A binder for this site on the HicB-like antitoxin domain protein from Lacticaseibacillus nasuensis had to cover a chemically mixed surface. Hydrophobic side chains from a helix, strands and loops lay among charged and polar groups, and burying a polar group without giving it a partner costs energy.

Target sequence: MQVWIYPMIFTTQSDEDGQLETVSSPDWPGLVTAGRTRTAALAQTIDALATRIDAAGEAPAPGDPSHWALAANQQLVNVPVDMQAWHPATVPPDQTAQTTVQVTVPAYLTAQAAAFHIDLSMIMTHALQRFFD

Starting design, a 68-residue helical minibinder: RKRAEIIEQLKEDMALNYEVMRELKGEVDEESFRRIFEAMLESYKGLTEEEKEELRRVFKELYEELSQ

All structures and binding outcomes here were predicted by computation, and none was measured.

## Round 1: positions 13, 16 and 43

The binder received p.Asp13Phe, p.Leu16Lys and p.Ser43Asn together. Asp13 had grazed target Val77 and Asn78, Leu16 had rested on target Arg38 and Leu42, and Ser43 on target Ile5. Predicted engagement of the target waned sharply. The variant could not be placed reliably, and the start remained the running best. A lysine beside the positive Arg38 may have been costly, but no replacement could be singled out.

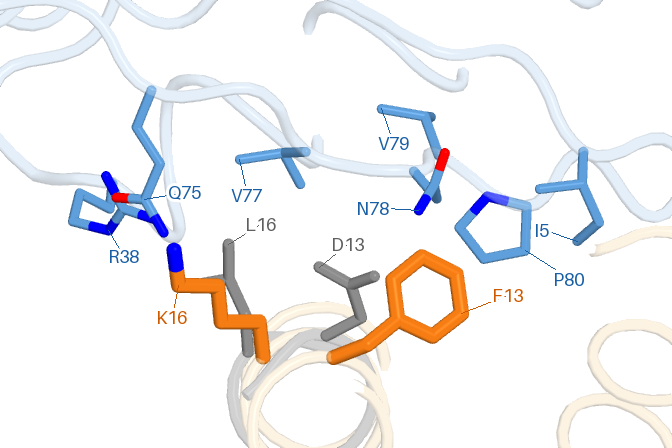
The replacements p.Leu16Lys and p.Asp13Phe, overlaid on the earlier design's pose near target Arg38, Val77 and Asn78, with old side chains gray, new ones orange and target residues blue. Throughout, dashed lines are the polar contacts of just the one model drawn; only those that persist from model to model count as bonds in the text.

## Round 2: position 36

In the binder's second helix, p.Ile36Tyr replaced a residue that lay against target Pro80. The model suggested that this left affinity far lower than before. No trustworthy binding arrangement emerged, perhaps because the large ring did not fit where isoleucine had.

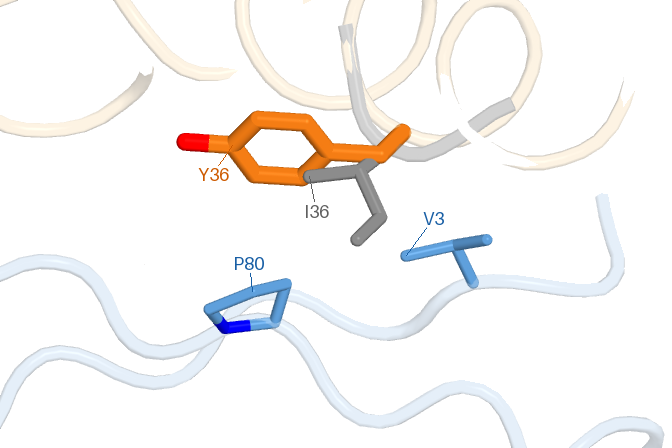
The p.Ile36Tyr site with target Val3 and Pro80.

## Round 3: position 16

In the first helix, p.Leu16Tyr altered the residue covering target Arg38 and Leu42. The computed call was that binding stayed about flat. Tyrosine kept Arg38 but lost Leu42, while binder Glu19 reached target Thr39. Loss and gain may have balanced, and leucine stayed.

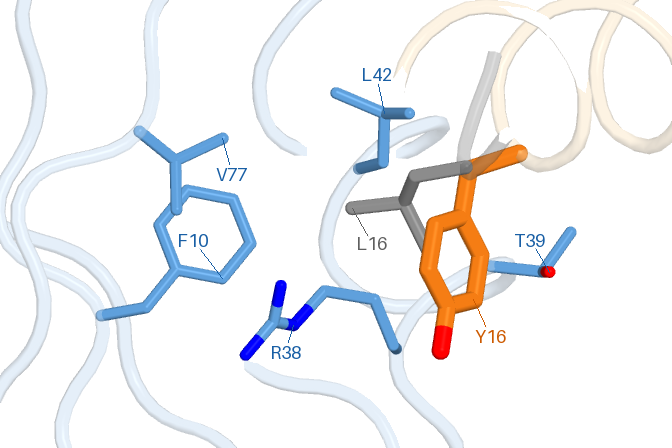
The p.Leu16Tyr site with target Arg38, Thr39, Leu42 and Val77.

## Round 4: position 36

The replacement p.Ile36Val trimmed one carbon from the side chain touching target Pro80. Its effect on binding was evaluated, and the prediction was neutral. Valine still reached Pro80, although binder Met40 lost target Asn78. A smaller branched side chain seemed sufficient, but it was not adopted.

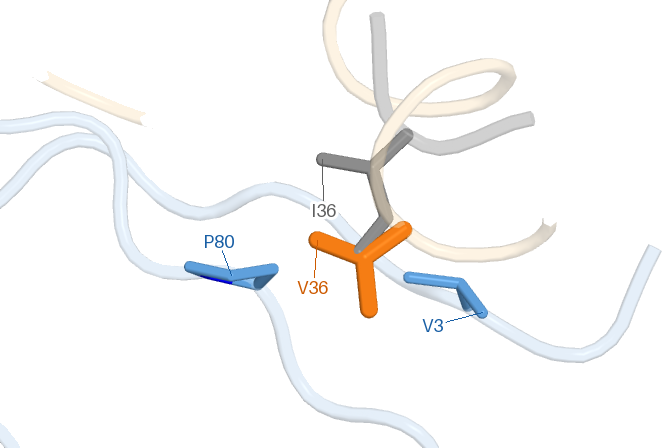
The p.Ile36Val site with target Val3 and Pro80.

## Round 5: position 12

In the first helix, p.Glu12Phe replaced an acid that only brushed target Gln75. Modelled engagement of the target intensified, and the variant became the running best. Phenylalanine lay against target Arg38, Gln75 and Val77, and binder Asp13 gained a hydrogen bond to the backbone of target Asn78. A flat ring can cover both valine and the long stem of arginine, which probably helped seat the helix.

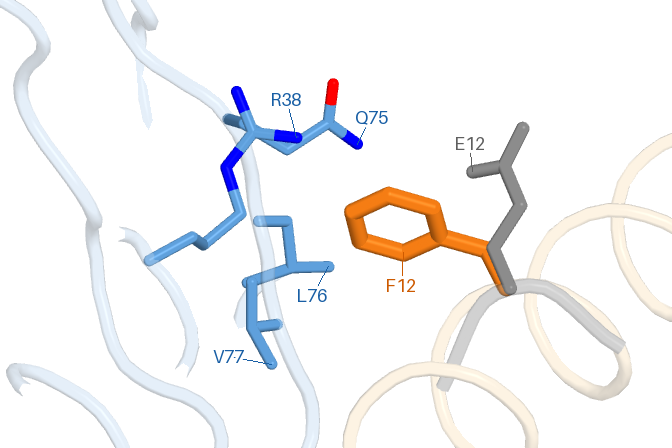
The p.Glu12Phe site with target Arg38, Gln75 and Val77.

## Round 6: position 12

Next, p.Phe12Val exchanged the ring lying on target Arg38, Gln75 and Val77 for a small hydrophobic group. The model put affinity lower than before. Valine only skimmed Arg38 and Gln75, and binder Leu16 lost target Thr39 and Leu42. The position apparently needed reach as well as hydrophobicity, so Phe12 stayed.

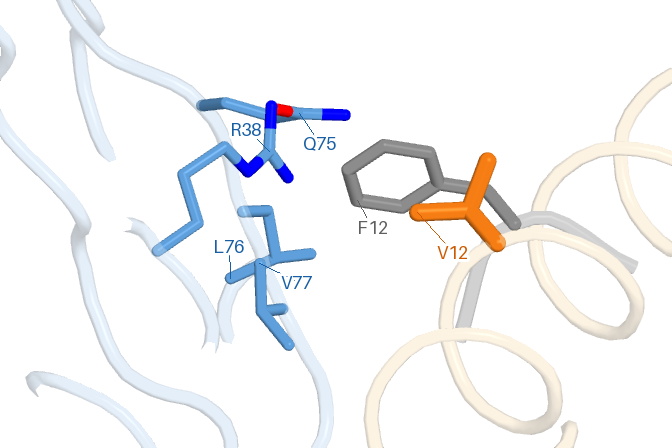
The p.Phe12Val site with target Arg38, Gln75 and Val77.

## Round 7: position 9

The replacement p.Gln9Lys changed a first-helix residue that hydrogen-bonded to the backbone of target Leu76. Binding was predicted to be roughly flat. Lysine kept that bond, suggesting that either long hydrogen-bond donor could serve. Binder Arg35 gained target Val3, but Phe12 lost target Val77, Leu16 lost target Thr39, and Asp13 lost its bond to the target's Asn78 backbone. Gln9 was retained.

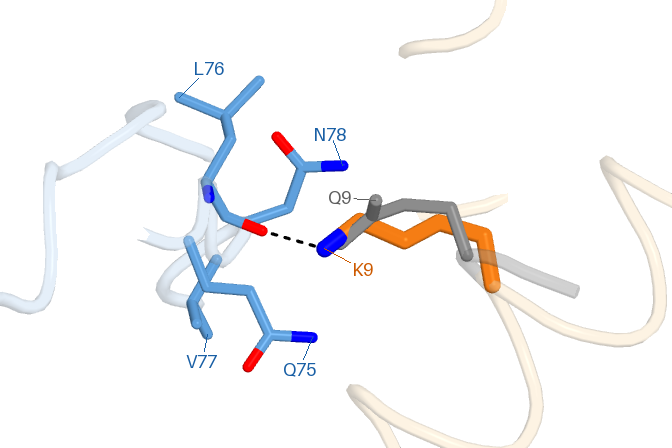
The p.Gln9Lys site with target Gln75, Leu76, Val77 and Asn78.

## Round 8: positions 12, 36 and 40

This round combined p.Phe12Glu, p.Ile36Phe and p.Met40Phe. Phe12 had covered target Arg38, Gln75 and Val77, Ile36 had met target Pro80, and Met40 had spanned target Ile5, Asn78 and Pro80. The computed verdict on binding was strongly unfavorable.

Glu12 found no lasting partner, Phe36 touched target Val3, Pro80 and Asp82, and Phe40 kept methionine's neighbours. Binder Gln9 and Asp13 lost their hydrogen bonds to the target strand. Removing Phe12 undid an earlier gain, and the new rings may also have pushed the binder off that strand.

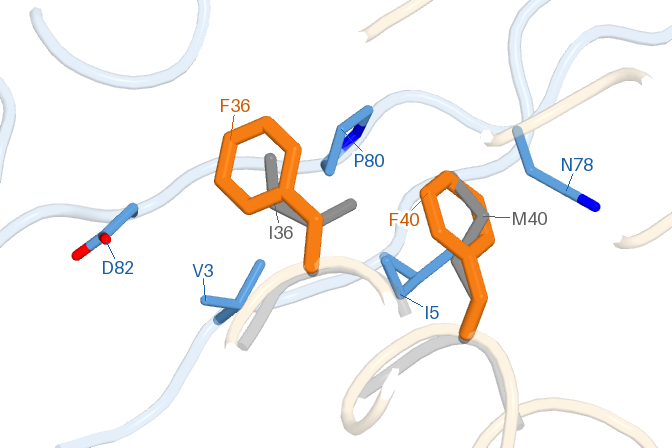
The p.Met40Phe and p.Ile36Phe sites with target Val3, Ile5, Asn78, Pro80 and Asp82.

## Round 9: position 36

With Phe12 present, p.Ile36Val again shortened the residue on target Pro80. Predicted engagement persisted essentially unchanged. Valine held Pro80, and binder Arg35 picked up target Val3. Either compact hydrophobic side chain appeared to suit the proline ring, and isoleucine stayed.

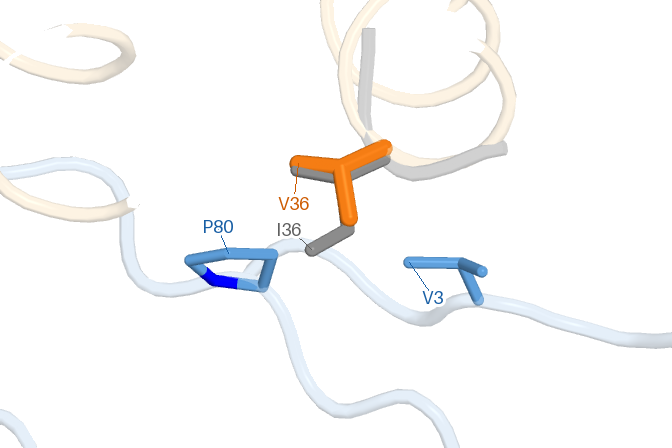
The p.Ile36Val site with target Val3 and Pro80.

## Round 10: positions 9, 23 and 35

The replacements were p.Gln9Thr, p.Glu23Tyr and p.Arg35Asn. Gln9 had hydrogen-bonded to the target's Leu76 backbone and Glu23 to target Thr39, while Arg35 had formed a salt bridge with target Asp82. The model suggested far lower affinity than before. It found no dependable pose. Disturbing polar links across the whole interface was a plausible cause, though their separate worth remained unknown.

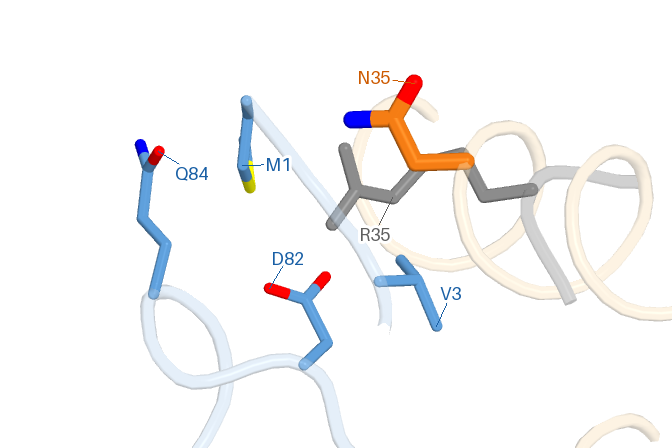
The p.Arg35Asn site with target Met1, Val3, Asp82 and Gln84.

## Round 11: position 13

The replacement p.Asp13Gln lengthened and neutralized a residue that sat against target Asn78, hydrogen-bonding to its backbone and side chain. The prediction was that binding went steeply down. Glutamine still touched Asn78 but no longer bonded to it. Binder Gln9 also lost its bond to target Leu76, and Phe12 lost target Val77. Aspartate's carboxylate, a good hydrogen-bond acceptor, had probably anchored this stretch of helix.

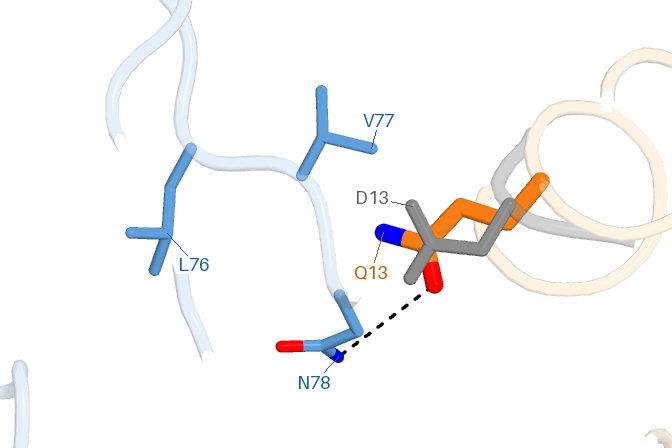
The p.Asp13Gln site with target Leu76, Val77 and Asn78.

## Round 12: position 17

In the first helix, p.Asn17Ile replaced a polar residue resting on target Pro80. The modelled effect on binding was favorable, giving a new running best. Isoleucine also rested on Pro80, while binder Asp13 gained target Val77 and Met40 lost Pro80. Proline's ring offers no hydrogen bond to an amide, so a hydrocarbon was likely the better neighbour.

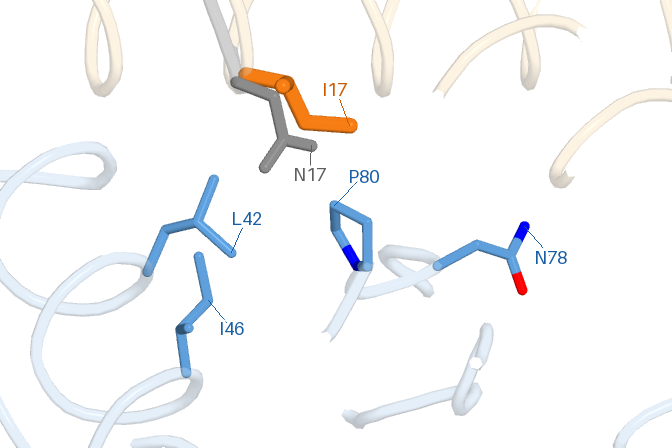
The p.Asn17Ile site with target Leu42, Ile46, Asn78 and Pro80.

## Round 13: position 32

In the second helix, p.Ser32Gln lengthened a residue with no consistent target contact. Computed engagement intensified, and Gln32 joined the running best. Glutamine just reached target Asp82 and Ala85. Such light contact hardly explained the gain, though glutamine's greater preference for helices may have contributed.

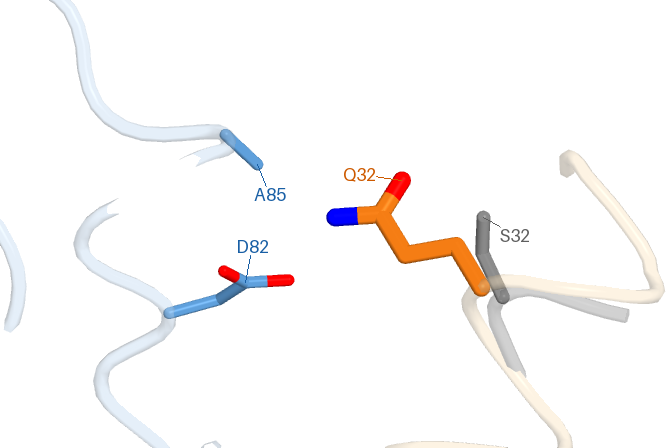
The p.Ser32Gln site with target Asp82 and Ala85.

## Round 14: position 48

The replacement p.Thr48Ser fell in a binder loop, at a residue without stable target contact. The model left affinity about where it was. Serine likewise stayed clear of the target, so the missing methyl group presumably mattered little. Threonine was kept.

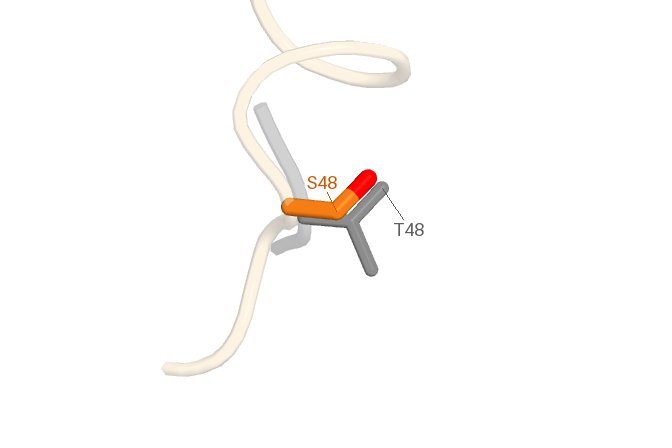
The p.Thr48Ser site, with no target residue near enough to draw.

## Round 15: position 10

The replacement p.Leu10Ile changed a first-helix residue that did not regularly meet the target. The predicted call for binding was flat. Isoleucine made no lasting contact either, consistent with a conservative swap outside the interface, and it was not carried forward.

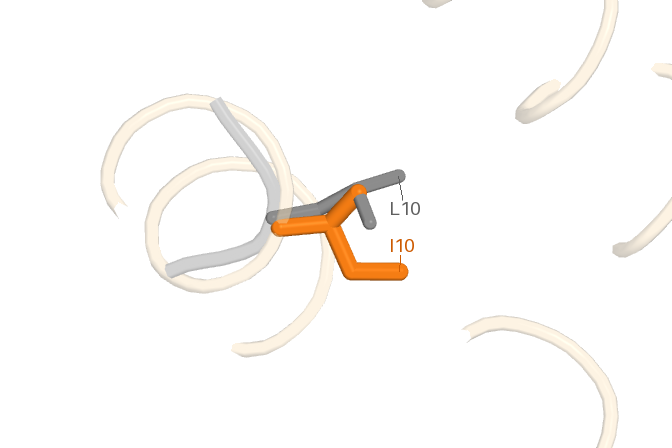
The p.Leu10Ile site, with no target residue within drawing range.

## Round 16: positions 13, 23 and 35

This round brought p.Asp13Glu, p.Glu23Met and p.Arg35Tyr. Asp13 had touched target Val77 and bonded to target Asn78, Glu23 had bonded to target Thr39, and Arg35 had paired with target Asp82. Their joint effect on binding was predicted to be highly unfavorable.

Glu13 kept the Asn78 hydrogen bonds but lost Val77. Met23 touched target Pro92, Tyr35 touched target Met1, and binder Met40 regained target Pro80. The new packing seemingly could not make up for the lost hydrogen bond and salt bridge, although the longer acid may have shared the blame.

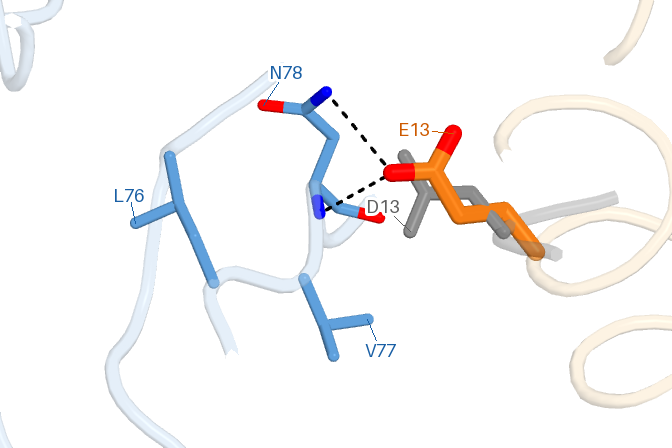
The p.Asp13Glu site with target Leu76, Val77 and Asn78.

## Round 17: position 32

The replacement p.Gln32Phe put a ring where glutamine had lightly touched target Asp82 and Ala85. Modelled engagement waned, and Gln32 stayed. Phenylalanine packed more fully against both residues, so more contact was not itself a benefit. It may have screened the Asp82 carboxylate from water without offering a polar partner.

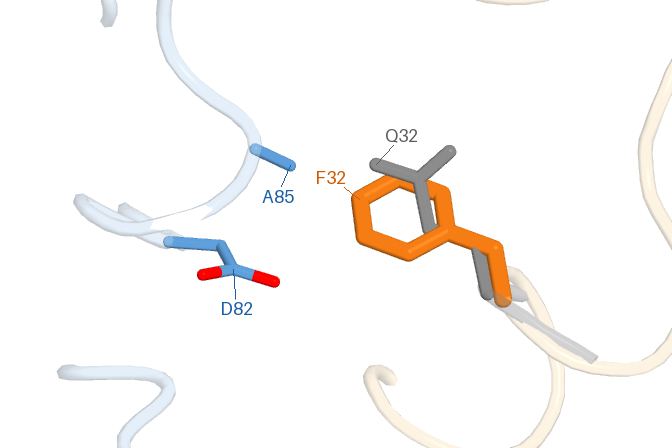
The p.Gln32Phe site with target Asp82 and Ala85.

## Round 18: positions 12, 32 and 48

The binder received p.Phe12Glu, p.Gln32Leu and p.Thr48Ser. Phe12 had lain on target Arg38 and Gln75, Gln32 had grazed target Asp82 and Ala85, and Thr48 had no regular partner. The model suggested lower affinity than before, and the set was dropped.

Glu12 hydrogen-bonded to Gln75, Leu32 pressed on Asp82, Ser48 remained unengaged, and binder Ile36 gained target Val3. Earlier rounds pointed to the lost ring, and perhaps the hydrophobic group beside Asp82, more than to the loop change.

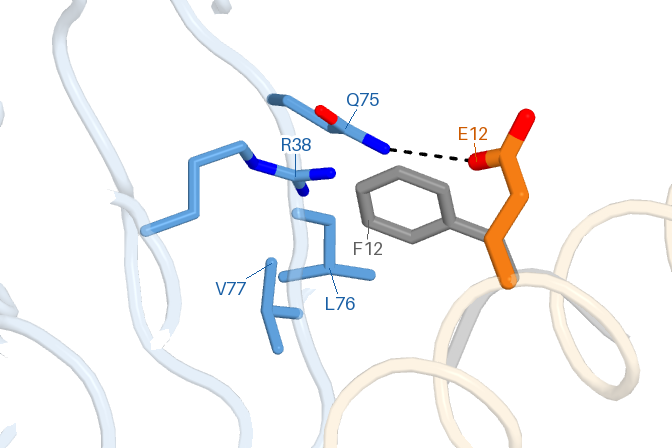
The p.Phe12Glu site with target Arg38, Gln75 and Val77.

## Round 19: positions 2, 20 and 60

The replacements were p.Lys2Ser, p.Val20Ala and p.Lys60Glu. Val20, in the first helix, had touched target Thr39 and Leu42. Neither Lys2, near the binder's start, nor Lys60, in its third helix, had held a target contact. The computed call was that binding went up, and all three were carried forward.

Ala20 kept only Thr39, and Ser2 and Glu60 stayed off the target. The contacts did not explain the gain. A closer approach of the helix or the more negative overall charge might have helped, but neither was tested alone.

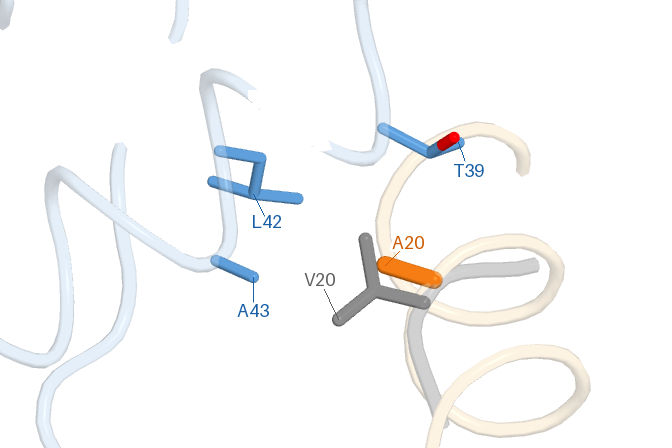
The p.Val20Ala site with target Thr39, Leu42 and Ala43.

## What the target wanted

The best design overall carried p.Lys2Ser, p.Glu12Phe, p.Asn17Ile, p.Val20Ala, p.Ser32Gln and p.Lys60Glu. It was predicted to bind far better than the start, with a confidently modelled interface.

Final design: RSRAEIIEQLKFDMALIYEAMRELKGEVDEEQFRRIFEAMLESYKGLTEEEKEELRRVFEELYEELSQ

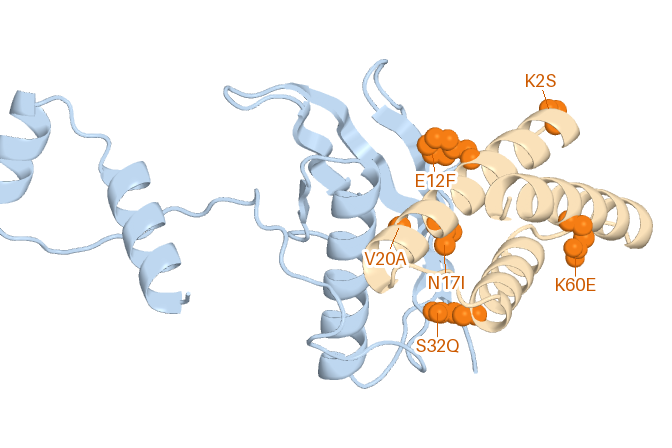
The whole final complex, with the target pale blue, the binder pale orange and side chains that differ from the start as orange spheres.

Along the binder's first helix, the predictions favored an aromatic ring at 12 against target Arg38 and Gln75, aspartate at 13 bonding to target Asn78, and hydrophobic isoleucine at 17 on target Pro80. Position 9 accepted glutamine or lysine as a donor to the target's Leu76 backbone, and 16 accepted leucine or tyrosine against target Arg38. Binder Glu19, Ala20 and Glu23 met target Thr39.

Along the second helix, they favored polar glutamine at 32 and a compact branched side chain at 36 on target Pro80. Binder Ala39, Met40 and Ser43 covered target Ile5, and Arg35 paired with target Asp82. Keeping Glu23 and Arg35 looked prudent, although they were only ever replaced together and alongside other changes.

The predictions argued against valine or glutamate at 12, glutamine at 13, phenylalanine at 32 and tyrosine at 36. Overall, they favored hydrophobic packing that fitted the available space and left the hydrogen bonds to the target strand intact.